# Substitutions in a nanobody directed at a SWI5 homolog

The surface that the binder covers is mostly helical, mixes charged and hydrophobic side chains, and includes a short loop near the C terminus. It belongs to the DNA repair protein SWI5 homolog from Baetidae. No binder here has been made or tested; all structures and outcomes are computed.

Target sequence: MSDSGRRLEELRSEEARLEAEERALRALVAEQTDERTNAILKKQHIDALHEYNEVKDAAQVVLGVLANHEQLTIKQMHLKYQLPTKGD

Starting nanobody (VHH): EVQLVESGGGLVQAGDSLRLSCTASGRTSGILRTAWFRQAPGKEREFVSVIHPKYDITDYADSVRGRFSISADSAKNTVYLQMNSLKPEDTAVYYCAVPLPGAYYDVRAPDAYDHWGQGTQVTVSS

The two are predicted to dock like this:
Amino acid sequence: MSDSGRRLEELRSEEARLEAEERALRALVAEQTDERTNAILKKQHIDALHEYNEVKDAAQVVLGVLANHEQLTIKQMHLKYQLPTKGD
Amino acid sequence: EVQLVESGGGLVQAGDSLRLSCTASGRTSGILRTAWFRQAPGKEREFVSVIHPKYDITDYADSVRGRFSISADSAKNTVYLQMNSLKPEDTAVYYCAVPLPGAYYDVRAPDAYDHWGQGTQVTVSS
């Protein structure tokens, strides 16, 4: 496995973790009625969503590196690694 | 709102070096993924380089790999493009650009970026 392929795998694993964290925080925000606690959870949720988006963005850079190395288009890379298409 | 200002362009001779800067303002924290593109007269904008500063990931167009280096200084909210061994073919207006957060995109394509600076001219004479 190439260094960029290992890096992509690491980023996708972190992406999955953050997606689960975002989902859990979203549910907690929906359940909480105390205003102070709810404000804290909302901030945590927003921060988790931002981190999730950052990891997704980093994975896109690594995918570009891999596509160039393997001489494949970005579309072919998405098929090869079973990734979401643009806009997903 | 994010505002980008490029600087460091100029007229140089082949073989010279230049360092371009892209300074972001209006953000509250961190440097976004930042790319450099260039556009020569009569041509489409062309990808040059990209950096994701948080994860320290970079990429380069083949035409500049080994000659150009991209870096970030988070304390100054600035991304640099160090351009060494310049050639007349590098003559162009250089733009920095940042995306809005989103789904997977081709990071080498201009449509992956939502905010652009006004550009800085680099001219390399033989």

Numbering is sequential along each chain and follows no antibody scheme. Each mutant derives from the best design so far, and its substitutions are carried forward only where stated.

## 1. K54H

Binder K54, in CDR2, has no assignable contacts because the starting design lacks a reliable pose. Predicted affinity after K54H is essentially unchanged. With the shorter, mostly neutral histidine, placement remains uncertain.

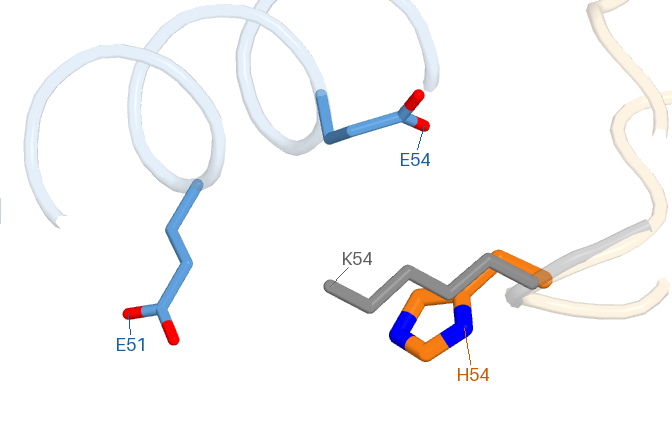
K54H near target E51 and E54, with the old side chain gray, the new one orange and target residues blue. These views use one predicted model apiece and draw its polar contacts as dashes; the text goes by what most predictions agree on, which may be fewer bonds.

## 2. P101I

Binder P101, in CDR3, likewise has no defined partner. The computed outcome of P101I is flat for binding. Removing proline's backbone constraint does not settle the pose.

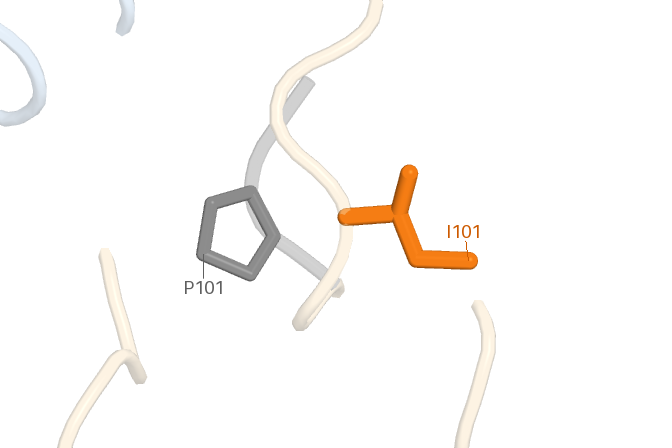
P101I, with the old binder laid onto the new pose and no target residue close enough to draw.

## 3. Y104I

Binder Y104 is a CDR3 aromatic without established contacts. With Y104I in place, modelled binding is about the same as for the starting design. The smaller aliphatic side chain leaves the binding mode unresolved.

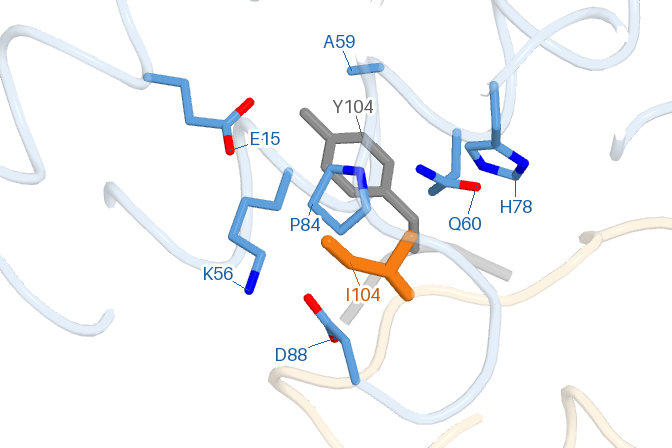
Y104I with target residues including E15, K56, Q60, H78 and P84.

## 4. I57V

Binder I57, in CDR2, also has no reliable contacts. For predicted binding, I57V is strongly beneficial, and it is carried forward. A defined pose emerges, with V57 against target R7, A58, V61 and V62. Valine is one carbon smaller and plausibly fits this largely hydrophobic patch without crowding it.

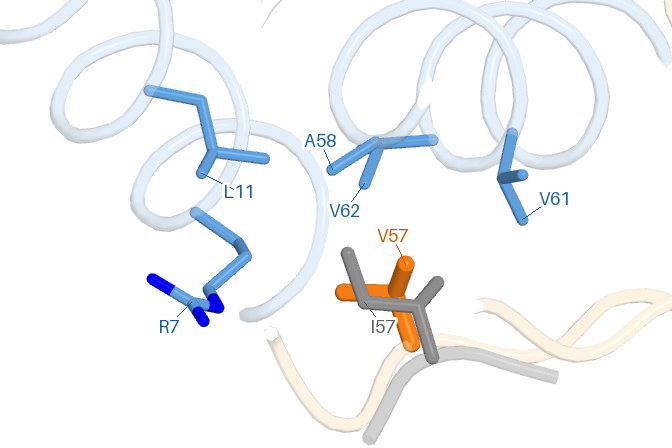
I57V with target R7, L11, A58, V61 and V62.

## 5. Y55F and V57I

In CDR2, binder Y55 contacts target L11, E54, V55 and A58, hydrogen-bonds to E51 and makes a backbone hydrogen bond with R7. Binder V57 occupies the neighboring patch. Predicted affinity after Y55F and V57I is greatly reduced. The pose becomes uncertain again, as in every earlier design with isoleucine here, which implicates V57I without clearing Y55F.

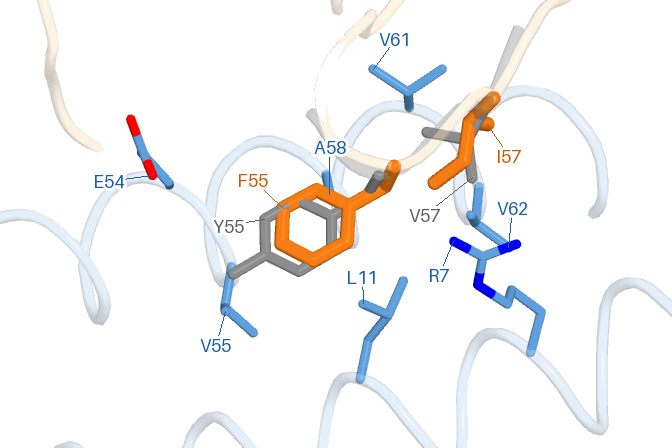
Y55F and V57I with target R7, L11, E54, V55, A58, V61 and V62.

## 6. Y55F and Y104V

Binder Y55 hydrogen-bonds to target E51, while binder Y104 only grazes target D57 and Q60. Against the best design so far, the computed outcome of Y55F with Y104V is negative. F55 keeps the packing but loses the E51 bond, V104 remains peripheral, and binder V57 leaves target R7. The missing hydroxyl at position 55 may matter, but neither substitution is isolated.

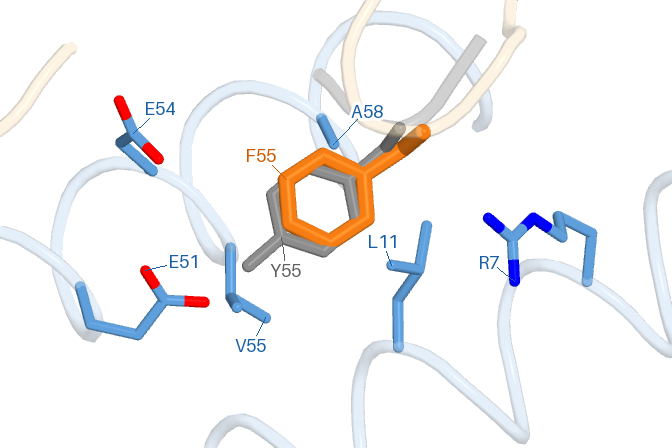
Y55F with target R7, L11, E51, E54, V55 and A58.

## 7. V107T

Binder V107, in CDR3, rests on target Q60 and V61. With V107T in place, predicted binding is about the same. The similarly shaped threonine keeps both contacts. Elsewhere, binder R108 gains target N68, while binder D59 loses its bond to the target V65 backbone and binder Y105 leaves target I74, changes that may offset one another.

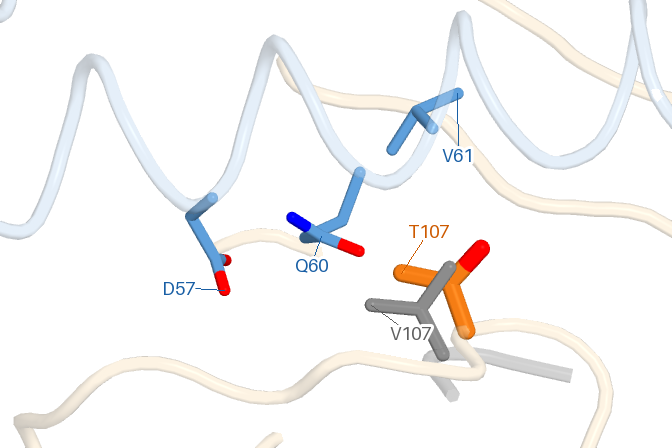
V107T with target D57, Q60 and V61.

## 8. D106S

Binder D106, in CDR3, lies against target I74. For modelled binding, D106S is strongly detrimental. No reliable pose remains. The I74 contact hardly explains so large an effect; aspartate may help shape the loop.

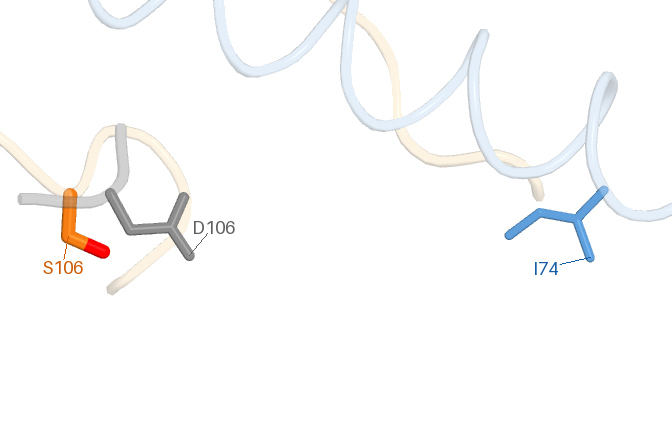
D106S with target I74.

## 9. R33M and V107T

Binder R33, in CDR1, forms a salt bridge with target D57, and binder V107 contacts target Q60 and V61. Predicted affinity after R33M and V107T is improved, and both are carried forward.

M33 lies against target D57 and V61, while T107 keeps valine's partners. The changes seen with V107T alone recur, and binder G102 adds a backbone hydrogen bond to target D57 as binder Y105 meets target Q60. Since V107T alone is neutral, methionine's flexible, nonpolar chain probably drives the gain, although the two may cooperate.

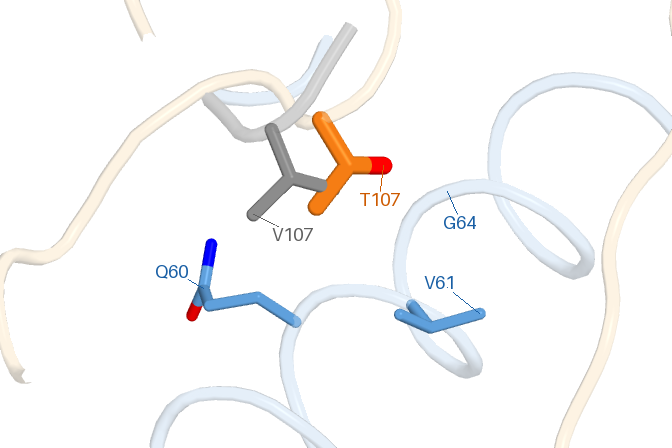
V107T with target Q60, V61 and G64.

## 10. H52N

Binder H52, in CDR2, contacts target E54, D57 and A58, hydrogen-bonding to both the backbone and side chain of E54. The computed outcome of H52N is negative for binding. N52 retains only A58. A new salt bridge from binder K54 to target E54 apparently cannot replace the ring's packing and hydrogen bonds.

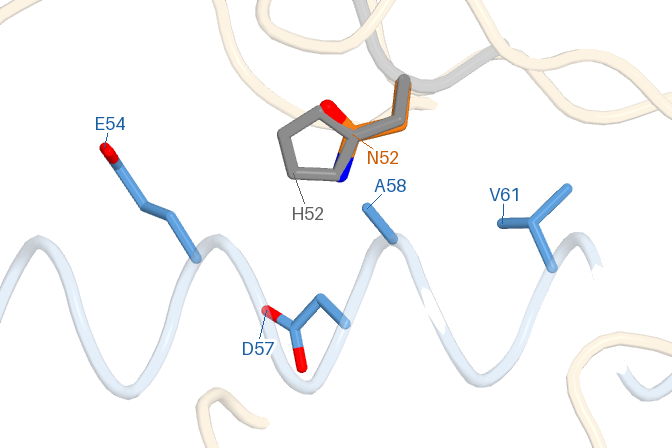
H52N with target E54, D57, A58 and V61.

## 11. Y104V

Binder Y104 now hydrogen-bonds to target E15 and contacts K56, H78 and P84. With Y104V in place, predicted binding is much stronger than for the best design so far, and the substitution is kept. V104 touches target D57, and binder Y105 moves from target Q60 to I74. The smaller residue may let CDR3 seat better despite giving up contacts. Mutant 6 also contains Y104V, but alongside Y55F and on a different background.

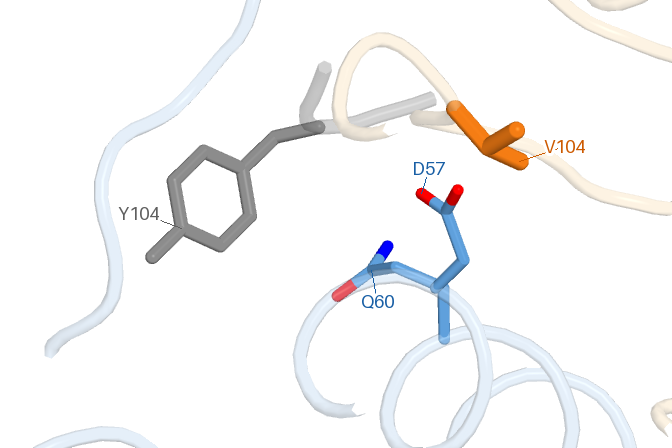
Y104V with target D57 and Q60, the old binder laid onto the new pose.

## 12. S29F and D59E

Binder S29, in CDR1, has no steady partner, while binder D59, in CDR2, touches target V65. For predicted binding, S29F with D59E is detrimental. F29 reaches target H50, E59 contacts target G64 and V65, and binder K54 pairs with target E51. However, binder R108 loses its hydrogen bond and packing with target N68, which may outweigh these gains. Neither substitution can be singled out.

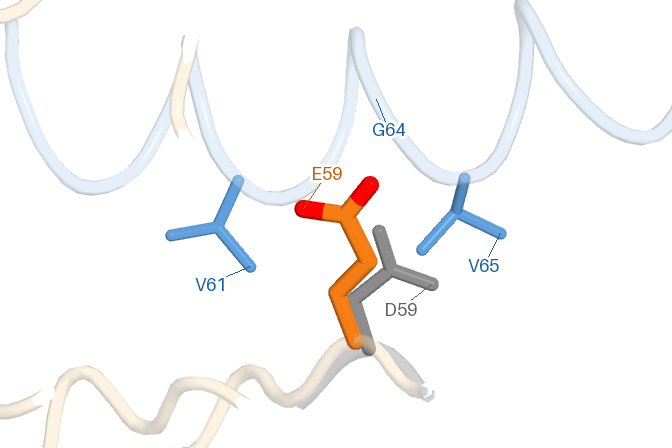
D59E with target V61, G64 and V65.

## 13. H52L

Binder H52 bonds to the target E54 backbone and sits against E54, D57 and A58. Modelled affinity after H52L is sharply reduced. The pose shifts: L52 meets target V61, binder L32 moves onto target D57 and A58, and binder M33, V50 and Y55 lose contacts. Leucine's side chain cannot hydrogen-bond, suggesting that histidine holds the interface in register.

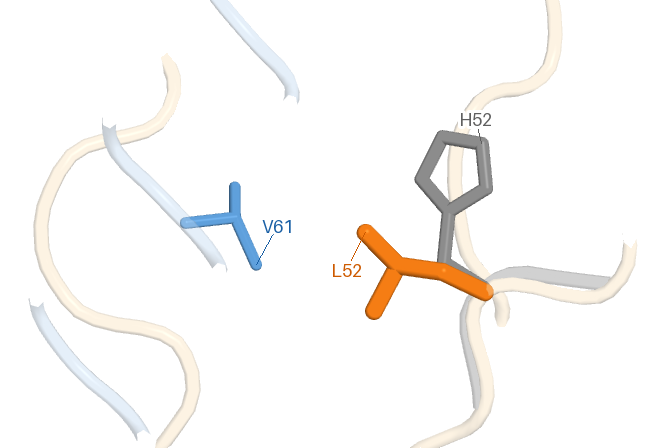
H52L with target V61, the old binder laid onto the new pose.

## 14. V104Y and R108H

In CDR3, binder V104 touches target D57, and binder R108 hydrogen-bonds to target N68. The computed outcome of V104Y with R108H is negative. Y104 regains target E15, K56 and P84, H108 trades target N68 for I74, and binder Y105 loses target I74, H78 and T85. Displacement of Y105 would agree with mutant 11, although the lost N68 bond may contribute.

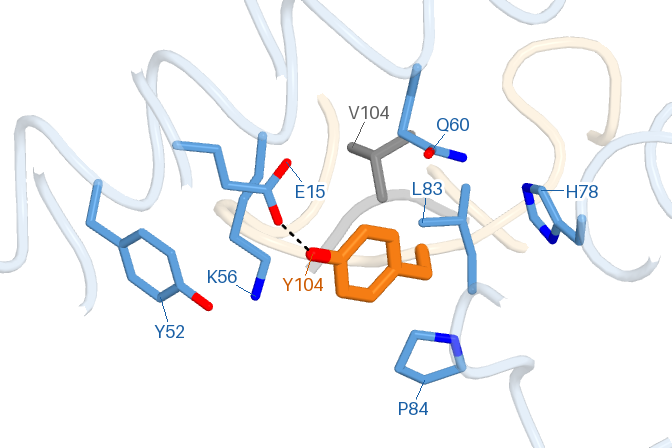
V104Y with target residues including E15, K56, Q60, L83 and P84, the old binder laid onto the new pose.

## 15. A103S

Binder A103, in CDR3, only brushes target D57. With A103S in place, predicted binding is about the same. Binder S103 and V104 both gain backbone hydrogen bonds to target D57, perhaps merely replacing bonds to water.

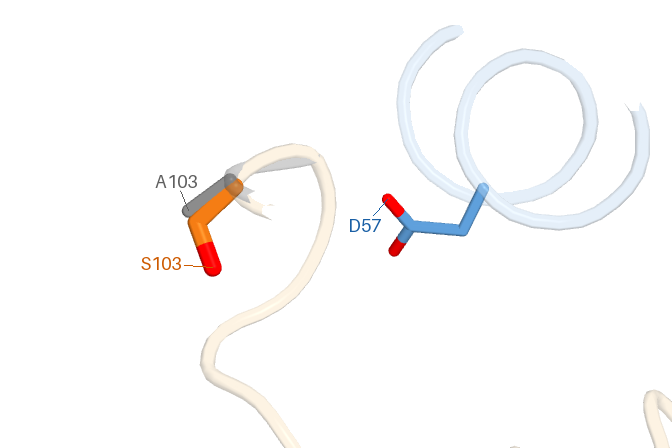
A103S with target D57.

## 16. V57F

Binder V57 sits against target A58, V61 and V62. For computed binding, V57F is strongly detrimental. F57 additionally reaches target R7 and L11, and CDR3 gains contacts, but binder H52 and Y55 lose their packing against target E54, and Y55 its bond with target R7. As with isoleucine, extra bulk seems to prevent CDR2 from seating closely.

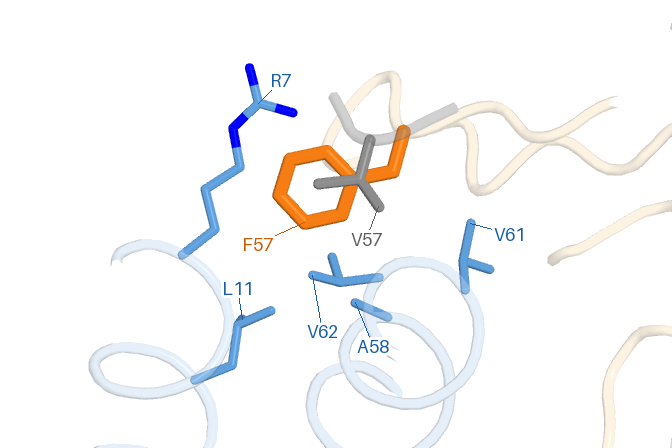
V57F with target R7, L11, A58, V61 and V62.

## 17. Y55R

Binder Y55 contacts target L11, E54, V55 and A58 and makes a backbone hydrogen bond with R7. Predicted affinity after Y55R is essentially unchanged. R55 keeps target R7 and A58 and forms salt bridges with E14 and E51, which plausibly compensate for the lost aromatic packing.

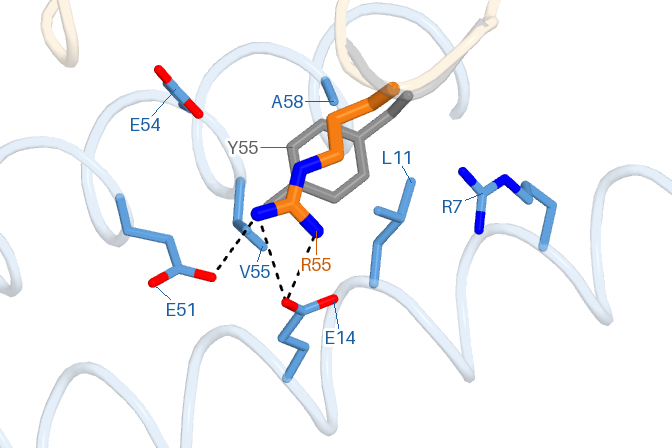
Y55R with target R7, L11, E14, E51, E54, V55 and A58.

## 18. H52V and V104L

Binder H52 engages target E54, D57 and A58, and binder V104 also touches D57. The computed outcome of H52V with V104L is strongly negative. V52 retains only A58, and L104 skims target D57 and Q60. Binder V57 loses target A58, and binder R108 its bond to target N68. The other replacements of H52 make it a likely cause, but V104L may add to the loss.

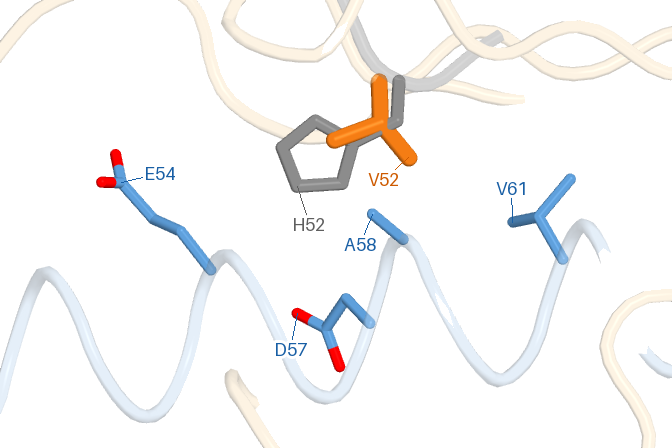
H52V with target E54, D57, A58 and V61.

## 19. Y55V and G102V

Binder Y55 covers target L11, E54, V55 and A58, while binder G102, in CDR3, makes backbone hydrogen bonds to target K56 and D57. With Y55V and G102V in place, predicted binding is much weaker. The valine at binder position 55 misses target E54 and V55, V102 loses glycine's bonds, and binder R108 no longer bonds to target N68. Reduced packing, a more restricted CDR3 backbone, or both could be responsible.

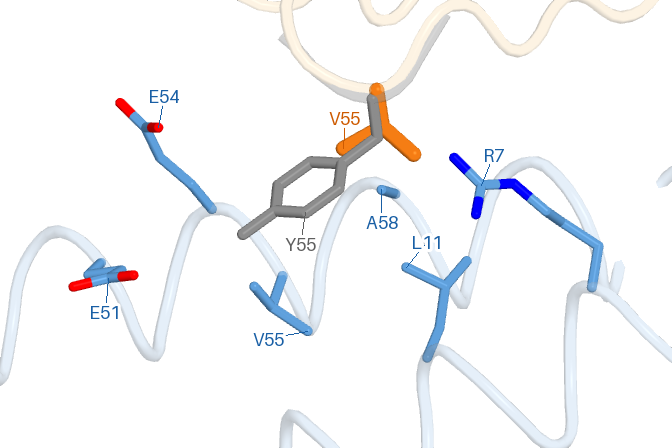
Y55V with target R7, L11, E51, E54, V55 and A58.

## The resulting design and what the target favors

The best design overall is mutant 11, carrying R33M, I57V, Y104V and V107T. Its interface is modelled with confidence, and its predicted binding is far better than that of the starting design.

Final sequence: EVQLVESGGGLVQAGDSLRLSCTASGRTSGILMTAWFRQAPGKEREFVSVIHPKYDVTDYADSVRGRFSISADSAKNTVYLQMNSLKPEDTAVYYCAVPLPGAVYDTRAPDAYDHWGQGTQVTVSS

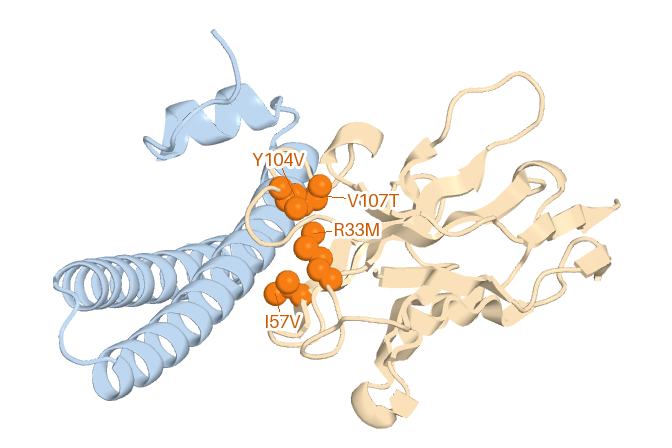
The final complex, with the target pale blue, the binder pale orange and side chains that differ from the start as orange spheres.

The predictions favor a close fit along the target helix from E54 to N68. Binder position 52 prefers histidine, which combines packing with a hydrogen bond to the target backbone, and position 57 prefers a small hydrophobe, valine. Methionine suits position 33, at least alongside T107. Position 55 accepts either tyrosine's packing or arginine's salt bridges.

In CDR3, the favored arrangement has G102 bonding through its backbone, a compact valine at 104 and aspartate at 106. Binder Y105 lies across target I74, H78, T85 and K86, and binder R108 reaches target N68. Support for G102, Y105 and R108 comes only from contacts or paired substitutions.

The predictions argue against replacing binder H52, shortening D106 to serine, or adding bulk at positions 57 and 104. They also disfavor new contacts that come at the cost of dislodging neighboring residues.